# Designing a nanobody against the ATP-cone domain of NrdR

How does a binder cover a greasy patch that has charges at its edge? The ATP-cone domain of the transcriptional repressor NrdR, from Limosilactobacillus reuteri subsp. reuteri, poses this problem on a helical surface. Burying nonpolar side chains is favorable, but stripping water from a charge is costly unless a partner replaces it.

Target sequence: LLVIKKDGTRQEFSRQKILNGIVRSAEKRPVSMERLTKIADKVEKQIRSIGESEVSSQIIGKFVMNELKGVDEIAYIRFASVYRQFKDVDA

Starting nanobody (VHH): EVQLVESGGGQVETGGSLRLSCQASGSTDDIEFVAWFRQRPGKEREFVATIRVSDGSTTYGSSVKGRFTISRDNAKSTVYLQMNSLKPEDTAVYYCYALPGLRGSWGQGTQVTVSS

Folding the sequences together gives this model.
Amino acid sequence: LLVIKKDGTRQEFSRQKILNGIVRSAEKRPVSMERLTKIADKVEKQIRSIGESEVSSQIIGKFVMNELKGVDEIAYIRFASVYRQFKDVDA
Amino acid sequence: EVQLVESGGGQVETGGSLRLSCQASGSTDDIEFVAWFRQRPGKEREFVATIRVSDGSTTYGSSVKGRFTISRDNAKSTVYLQMNSLKPEDTAVYYCYALPGLRGSWGQGTQVTVSS
């Protein structure tokens, strides 16, 4: 499963990279690691259910933000601000 | 697409006040949140405050609660950050950010410098 970044480059999908971004966004927030891990698991499941070999990083970001919005608004806002930077970084 | 322009930054003494403005233009009808972030020297951007457009509810970062107030003009397009009791550690570039926006609807930033 490949992730298509905004600049057209491709990277292998990494659940750990998604989880790391979620954990950083929820730093100092009252949200357990167990709950953050479940978000990452749910997002991976949603991505794989699309049934395609490639997915855009924008779709991944939307799935994460949708889950975070229902869990913690500040973590959601921080993720949105950092996840764009992640997509803009070469690699 | 949303365009954001910050203004109101400057130099002020410890204990002083400043009011920052964030003026939004373009496709503003679907904005859910407007937030202020800041980047202190040598640090990553950090959350400062946010206002939810639908009901005006506000949330603050712990380092600024009780000193900063975020508000929104009903005429839409402008969000303010009233900064009171400023400290040297509030020195930073302050950025406005609008959500939703995966492209990073950021302004260019406005410098705030608090001297002792």

All structures and outcomes here are computed rather than measured, with each effect drawn from a comparison of predicted interfaces. Numbering is sequential along each chain, not by an antibody scheme. Residues belong to the binder unless marked as the target's.

At the start, Glu32 in CDR1 forms a salt bridge with target Lys69, and Arg52 in CDR2 forms one with target Glu73. Phe33, Phe37, Phe47, Thr50 and Leu99 surround target Ile77, while Tyr97 and Trp106 meet target Ser81. Each variant is made from, and compared with, the best design so far, called the parent sequence.

## Glu32→Val and Thr59→Pro

What do nonpolar replacements in CDR1 and CDR2 do?

Result: The variant is predicted to bind more weakly and is set aside. Valine cannot reproduce Glu32's salt bridge to target Lys69, and proline constrains the backbone where Thr59 meets target Ile74. Either could matter, but no reliable complex emerges.

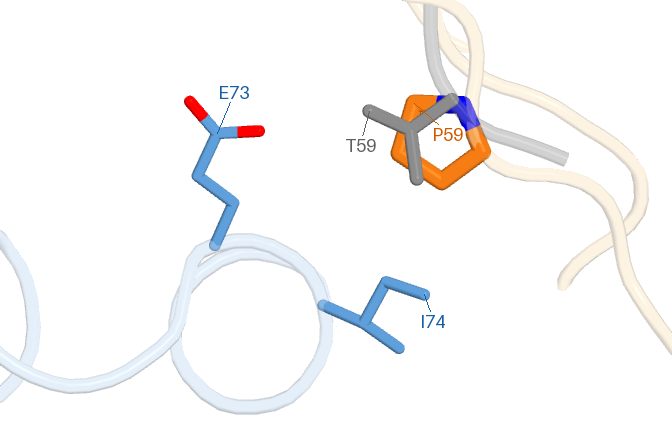
Thr59→Pro near target Glu73 and Ile74, with the old side chain gray, the new one orange and target residues blue. In every panel, a dashed line is a polar contact in that particular model; some don't hold up in repeat predictions, and the text doesn't count them.

## Arg52→Trp, Thr59→Ile and Gly104→Asp

How does a greasier CDR2 fare alongside an acid in CDR3?

Result: These substitutions are expected to reduce affinity, so the parent sequence stays. The new contacts are uncertain, though tryptophan lacks the charge that pairs Arg52 with target Glu73, a plausible cost.

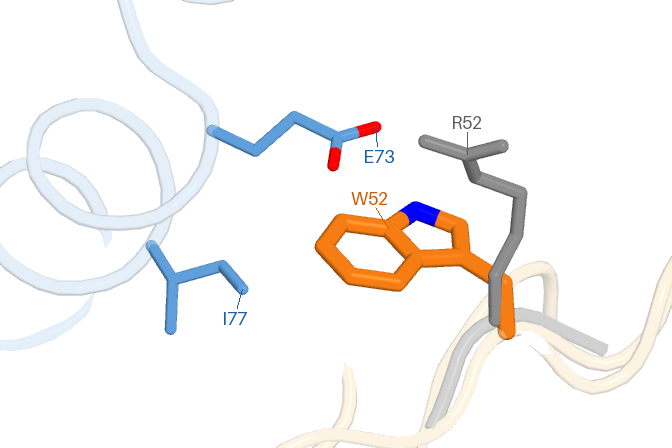
Arg52→Trp, overlaid on the parent's pose, with target Glu73 and Ile77.

## Tyr97→Phe, Arg103→Lys and Gly104→Ser

What follows from three conservative changes in CDR3?

Result: Predicted binding is tighter, and this becomes the parent sequence. Phe97 still lies against target Ala80 and Ser81 but gives up the hydrogen bond to the former's backbone. Positions 103 and 104 lose faint contact with target Arg84, while Trp106 reaches target Gln85. This exchange does not clearly explain the gain.

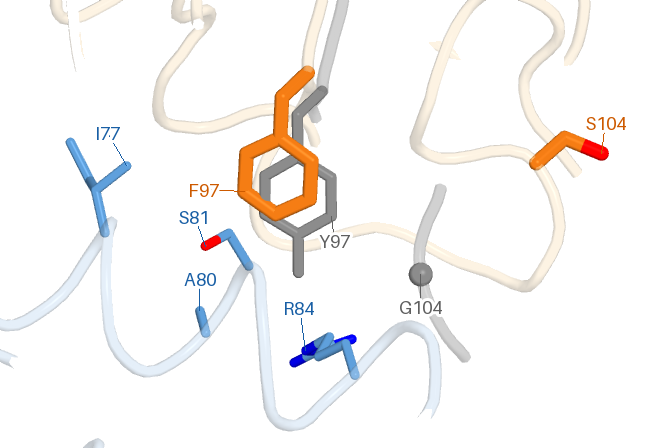
Tyr97→Phe and Gly104→Ser with target Ile77, Ala80, Ser81 and Arg84.

## Phe33→Tyr, Ala35→Asn and Thr50→Ser

What happens when CDR1 and CDR2 become more polar?

Result: Expected affinity falls sharply, and the variant is dropped. All three original residues touch target Ile77, Ala35 only lightly. Polar groups may suit that hydrocarbon poorly, although the variant cannot be placed reliably.

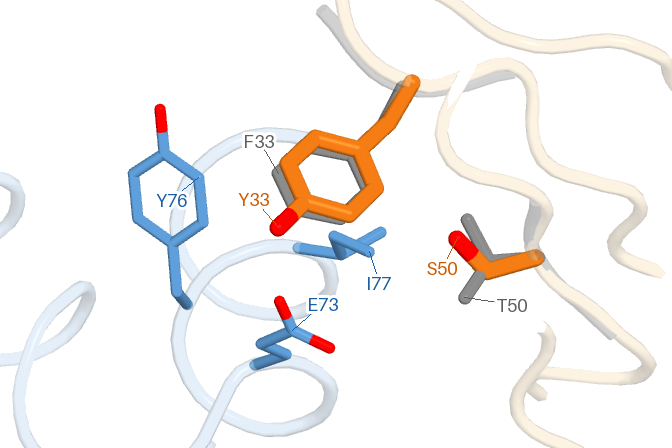
Phe33→Tyr and Thr50→Ser, overlaid on the parent's pose, with target Glu73, Tyr76 and Ile77.

## Leu99→Arg, Pro100→Ala and Gly101→Asn

How does rewriting the middle of CDR3 affect binding?

Result: The variant is predicted to bind far more weakly and is discarded. In the parent, Leu99 covers target Tyr76, Ile77, Ala80 and Arg84, and the Gly101 backbone hydrogen-bonds to that arginine. No dependable pose remains, perhaps because Arg99 brings charge onto nonpolar surface beside another positive group.

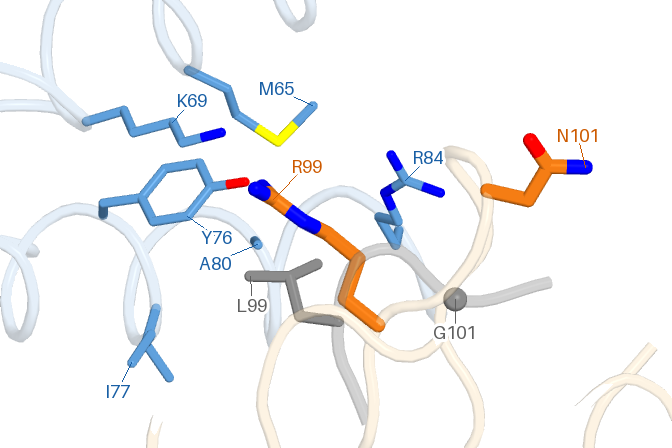
Leu99→Arg and Gly101→Asn, overlaid on the parent's pose, near target Tyr76, Ile77, Ala80 and Arg84.

## Glu32→Leu, Phe33→Glu and Arg52→Tyr

What if CDR1's acid moves along one place and CDR2 loses its arginine?

Result: A large loss of affinity is predicted, leaving the parent sequence in place. The partners of target Lys69 and Glu73 are gone, and an acid replaces the ring over target Tyr76 and Ile77. With the pose unresolved, each is a possible cause.

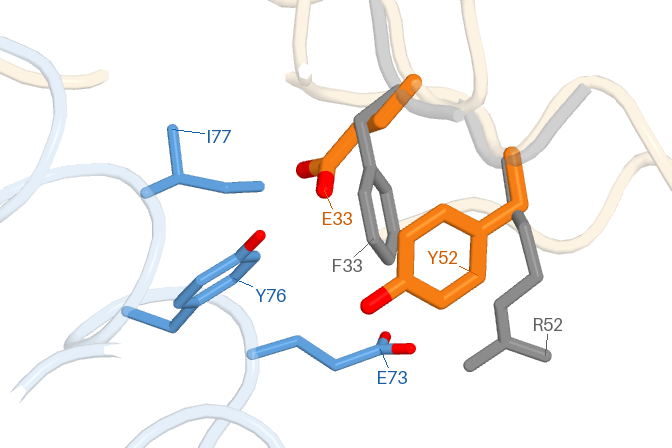
Phe33→Glu and Arg52→Tyr, overlaid on the parent's pose, with target Glu73, Tyr76 and Ile77.

## Phe97→Tyr, Pro100→Ala and Lys103→Arg

What comes of restoring two CDR3 residues while removing the loop's proline?

Result: The combination is expected to enhance affinity and is carried forward. Tyr97 touches target Ile77 and hydrogen-bonds to the backbone of target Ser81. Leu102 now reaches target Lys62 and Met65, and Ser104 bonds to the backbone of target Ala80. In exchange, Leu99 leaves target Ile77 and Gly101 releases target Arg84. Neither Ala100 nor Arg103 holds a lasting contact, but losing proline may let the loop settle differently.

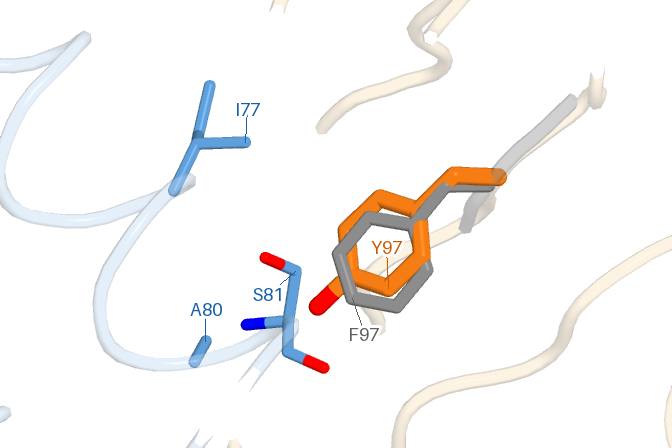
Phe97→Tyr with target Ile77, Ala80 and Ser81.

## Gly101→Ala, Ser104→Thr and Ser105→Arg

How does CDR3 respond to larger side chains?

Result: Modelled binding weakens, so the variant is not kept. Thr104 only grazes target Ala80 and Phe86, losing serine's hydrogen bond, while Ala101 and Arg105 find no stable partner. The nanobody shifts and Glu32 gains a hydrogen bond to target Tyr76, apparently without making up the loss.

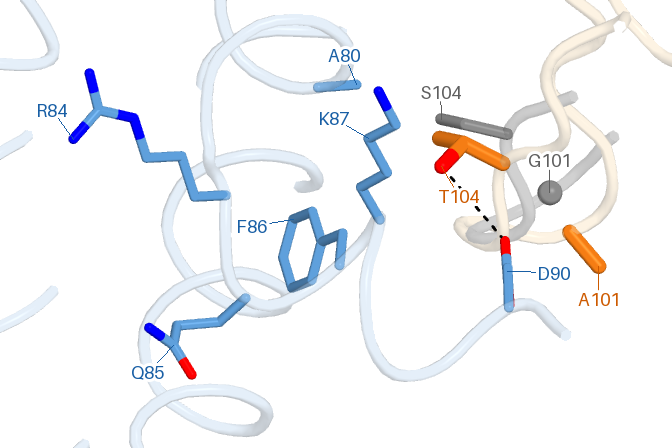
Ser104→Thr and Gly101→Ala, with target residues including Ala80, Arg84 and Phe86.

## Tyr97→Pro, Leu99→Glu and Leu102→Gly

What is the effect of replacing three bulky CDR3 residues?

Result: Binding is predicted to be much weaker, and the parent sequence stands. The substitutions remove side chains that cover target Lys62, Met65, Tyr76, Ile77, Ala80 and Ser81. Lost packing is a likely cause, though the new arrangement is uncertain.

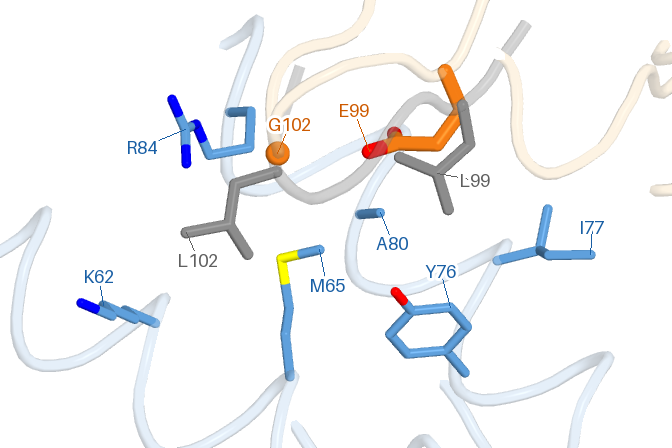
Leu99→Glu and Leu102→Gly, overlaid on the parent's pose, near target Lys62, Met65, Tyr76 and Ala80.

## Thr50→Ser and Leu102→Tyr

What if CDR2 loses a methyl group and CDR3 gains a phenol ring?

Result: The variant is predicted to bind more tightly and becomes the parent sequence. Tyr102 keeps leucine's contacts with target Lys62 and Met65 and adds a hydrogen bond to target Asn66. Glu32 also bonds to target Tyr76, while Ser50 only brushes target Ile77. Tyrosine's ring and hydroxyl plausibly suit this mixed surface, but its effect is not isolated.

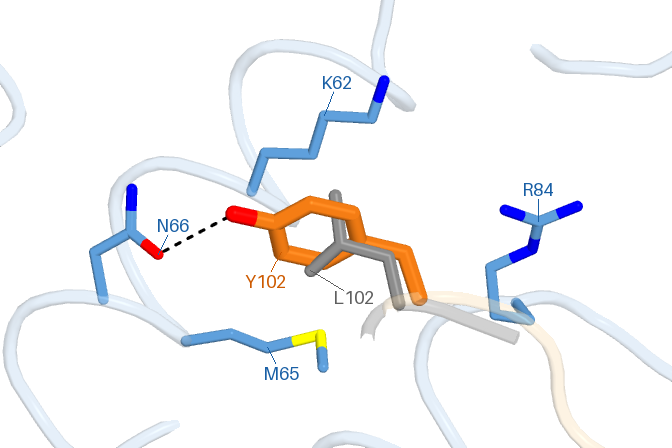
Leu102→Tyr with target Lys62, Met65, Asn66 and Arg84.

## Ser50→Thr, Arg52→Lys and Ser104→Gln

Do substitutions that preserve every charge make a difference?

Result: They are expected to reduce affinity and are not adopted. Thr50 regains packing against target Ile77, Lys52 keeps the bridge to target Glu73, and Gln104 keeps the bond to target Ala80. The cost may lie elsewhere, as hydrogen bonds vanish between Glu32 and target Tyr76 and between Thr59 and target Glu73.

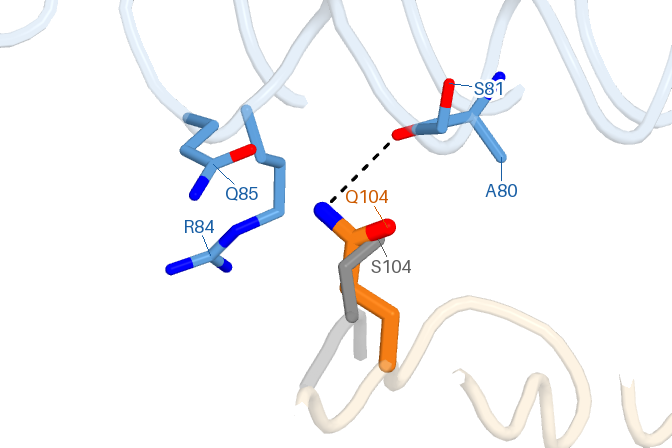
Ser104→Gln with target Ala80, Ser81, Arg84 and Gln85.

## Thr28→Ile, Asp55→Arg and Ser104→Gly

What does one substitution in each CDR produce?

Result: Predicted affinity rises, and all three enter the parent sequence. None of the new residues holds a steady contact. The hydrogen bond to the backbone of target Ala80 passes from position 104 to Tyr97. Thr59 trades its bond to target Glu73 for packing, Phe33 leaves that residue, and Glu32 loses its bond to target Tyr76. The contacts leave the gain unexplained.

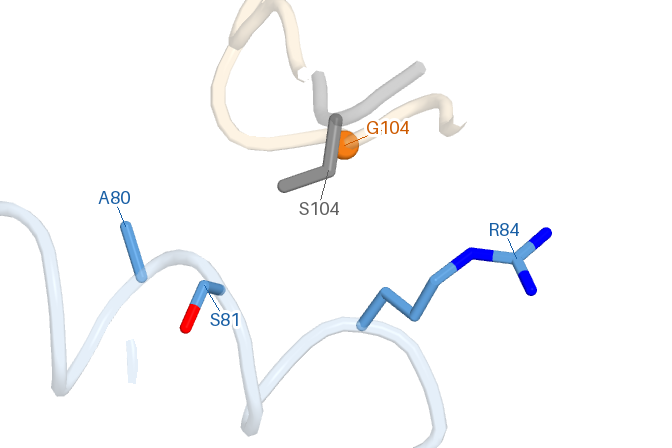
Ser104→Gly with target Ala80, Ser81 and Arg84.

## Phe33→Met, Arg52→Met and Gly104→Lys

How do long, flexible side chains perform across the three loops?

Result: The variant is expected to bind far more weakly and is set aside. No trustworthy pose is found. Methionine probably replaces neither Phe33's flat face against target Tyr76 and Ile77 nor Arg52's charge beside target Glu73.

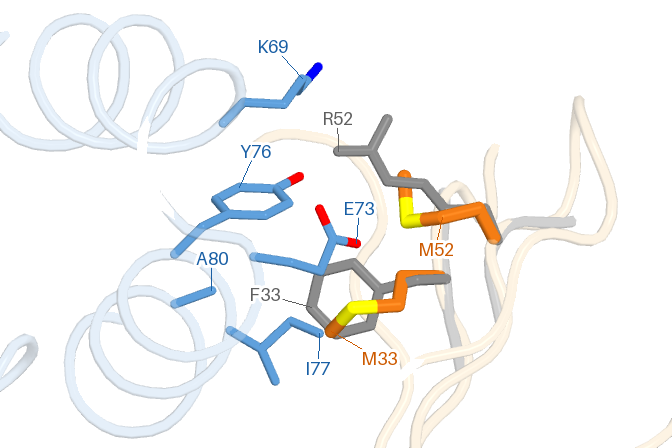
Arg52→Met and Phe33→Met, overlaid on the parent's pose, near target Lys69, Glu73, Tyr76 and Ile77.

## Glu32→Phe and Phe33→Asn

What if CDR1's ring moves back one position and an amide takes its place?

Result: Predicted affinity drops steeply, so the parent sequence remains. The complex is poorly defined, but the outcome suggests that Phe32 cannot offset losing both the bridge to target Lys69 and the ring over target Tyr76 and Ile77.

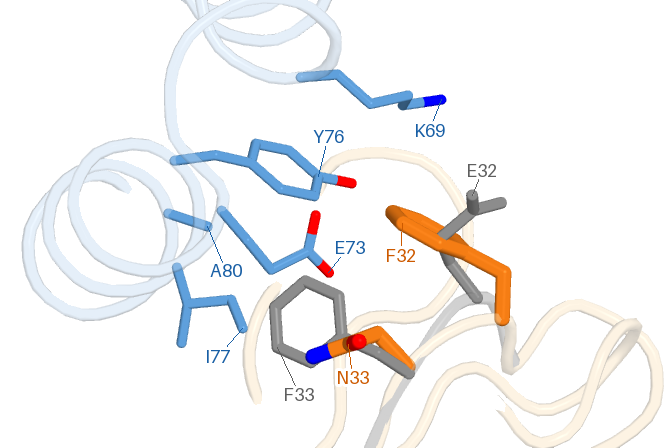
Phe33→Asn and Glu32→Phe, overlaid on the parent's pose, near target Lys69, Tyr76 and Ile77.

## Glu32→Leu, Tyr97→Asn and Gly104→Pro

What follows when CDR1 loses an acid and both ends of CDR3 change?

Result: Much weaker binding is predicted, and the variant is dropped. Leu32 has no salt bridge and merely skims target Tyr76. Asn97 hydrogen-bonds to target Ser81, which Pro104 also touches, but tyrosine's packing is gone. The nanobody shifts, gaining framework contacts with target Val82 and Tyr83 that seem a poor exchange.

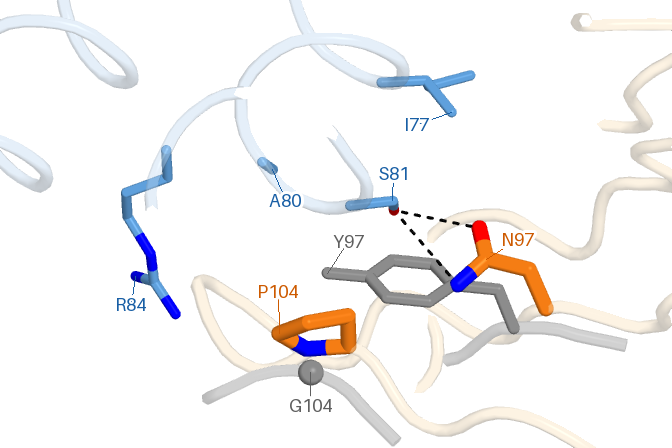
Tyr97→Asn and Gly104→Pro with target Ile77, Ala80, Ser81 and Arg84.

## Glu32→Tyr and Arg103→Tyr

How do tyrosines fare in place of two charged loop residues?

Result: The pair is expected to reduce affinity greatly and is rejected. Arg103 has no lasting target partner, so the loss of Glu32's bridge to target Lys69 is the simpler explanation. There is no reliable pose to check it against.

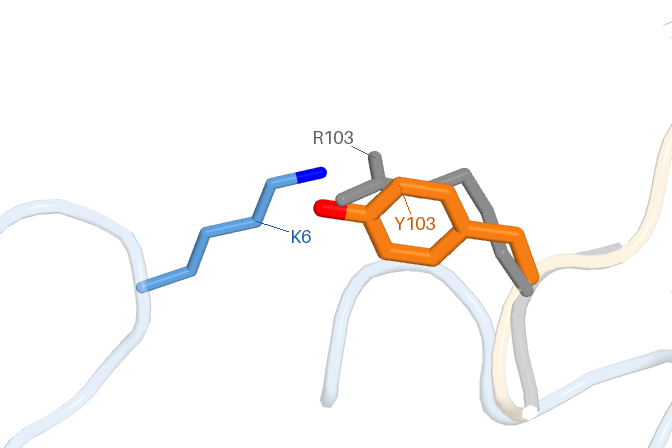
Arg103→Tyr, overlaid on the parent's pose, with target Lys6.

## Tyr97→Leu, Tyr102→Phe and Arg103→Ile

What does a more hydrophobic CDR3 do?

Result: This variant is predicted to bind much more weakly, and the parent sequence is retained. In a shifted pose, Leu97 loses the hydrogen bond to target Ala80 and scarcely reaches target Ile77 and Ser81. Phe102 keeps its packing but cannot bond to target Asn66, and Ile103 stays unengaged. Both hydroxyls, and the ring at 97, may therefore contribute.

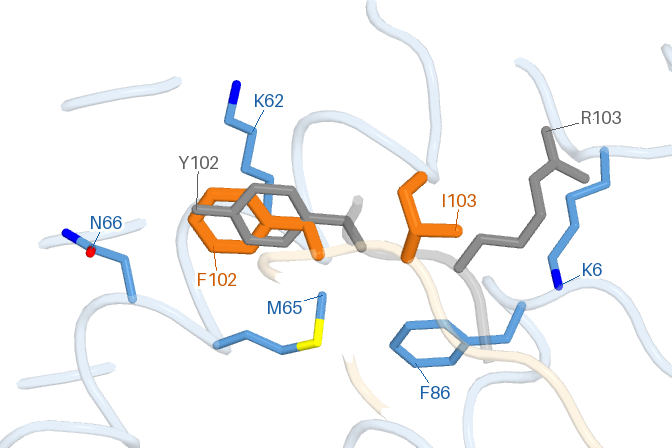
Tyr102→Phe and Arg103→Ile with target Lys6, Lys62, Met65, Asn66 and Phe86.

## Phe33→Leu, Arg52→Asn and Tyr102→Phe

What happens when one side chain in each CDR gets smaller?

Result: Expected affinity is far lower, and the substitutions are not kept. They remove the ring against target Tyr76 and Ile77, the charge facing target Glu73 and the hydroxyl bonded to target Asn66. The pose is uncertain, and these possible costs cannot be separated.

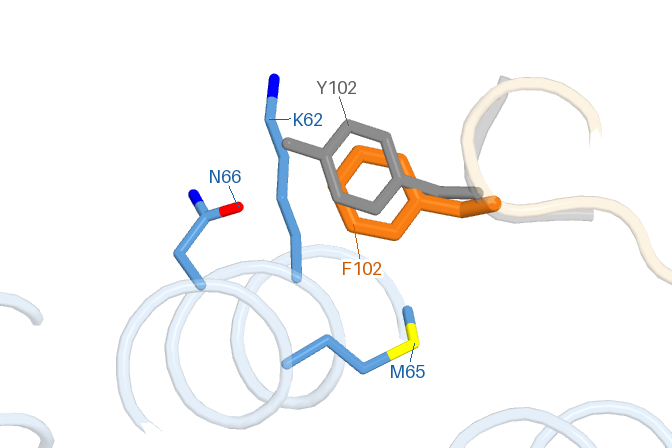
Tyr102→Phe with target Lys62, Met65 and Asn66.

## The final design

The best design is the variant made with Thr28→Ile, Asp55→Arg and Ser104→Gly. Its net changes from the start are Thr28→Ile, Thr50→Ser, Asp55→Arg, Pro100→Ala and Leu102→Tyr. It is predicted to bind far more tightly than the starting nanobody, with moderate confidence in the modelled interface.

Final sequence: EVQLVESGGGQVETGGSLRLSCQASGSIDDIEFVAWFRQRPGKEREFVASIRVSRGSTTYGSSVKGRFTISRDNAKSTVYLQMNSLKPEDTAVYYCYALAGYRGSWGQGTQVTVSS

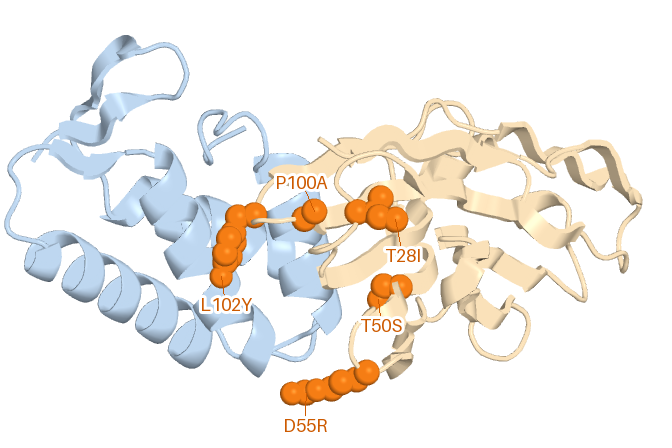
The final complex, with the target pale blue, the binder pale orange and side chains that differ from the start as orange spheres.

## What this target wants from a binder

Every variant combines substitutions, so preferences at single positions are inferences.

At the center, the predictions favor nonpolar cover for target Ile74, Tyr76, Ile77 and Ala80, with phenylalanine at 33 and leucine at 99. Framework Phe37, Phe47 and Trp106 extend the interface, though they are never varied. Position 97 appears to need an aromatic ring against target Ala80 and Ser81, where both tyrosine and phenylalanine occur in improved designs.

At the edge, the predictions favor matched polar partners: Glu32 for target Lys69, Arg52 for target Glu73, and Tyr102 lying over target Lys62 and Met65 while hydrogen-bonding to target Asn66. CDR3 fares best with alanine at 100 and a small glycine or serine at 104.

The same predictions argue against removing either salt bridge, replacing Phe33, putting a charge at 99 or losing the ring at 97. Added hydrophobicity is not expected to make up for a lost polar partner on this surface.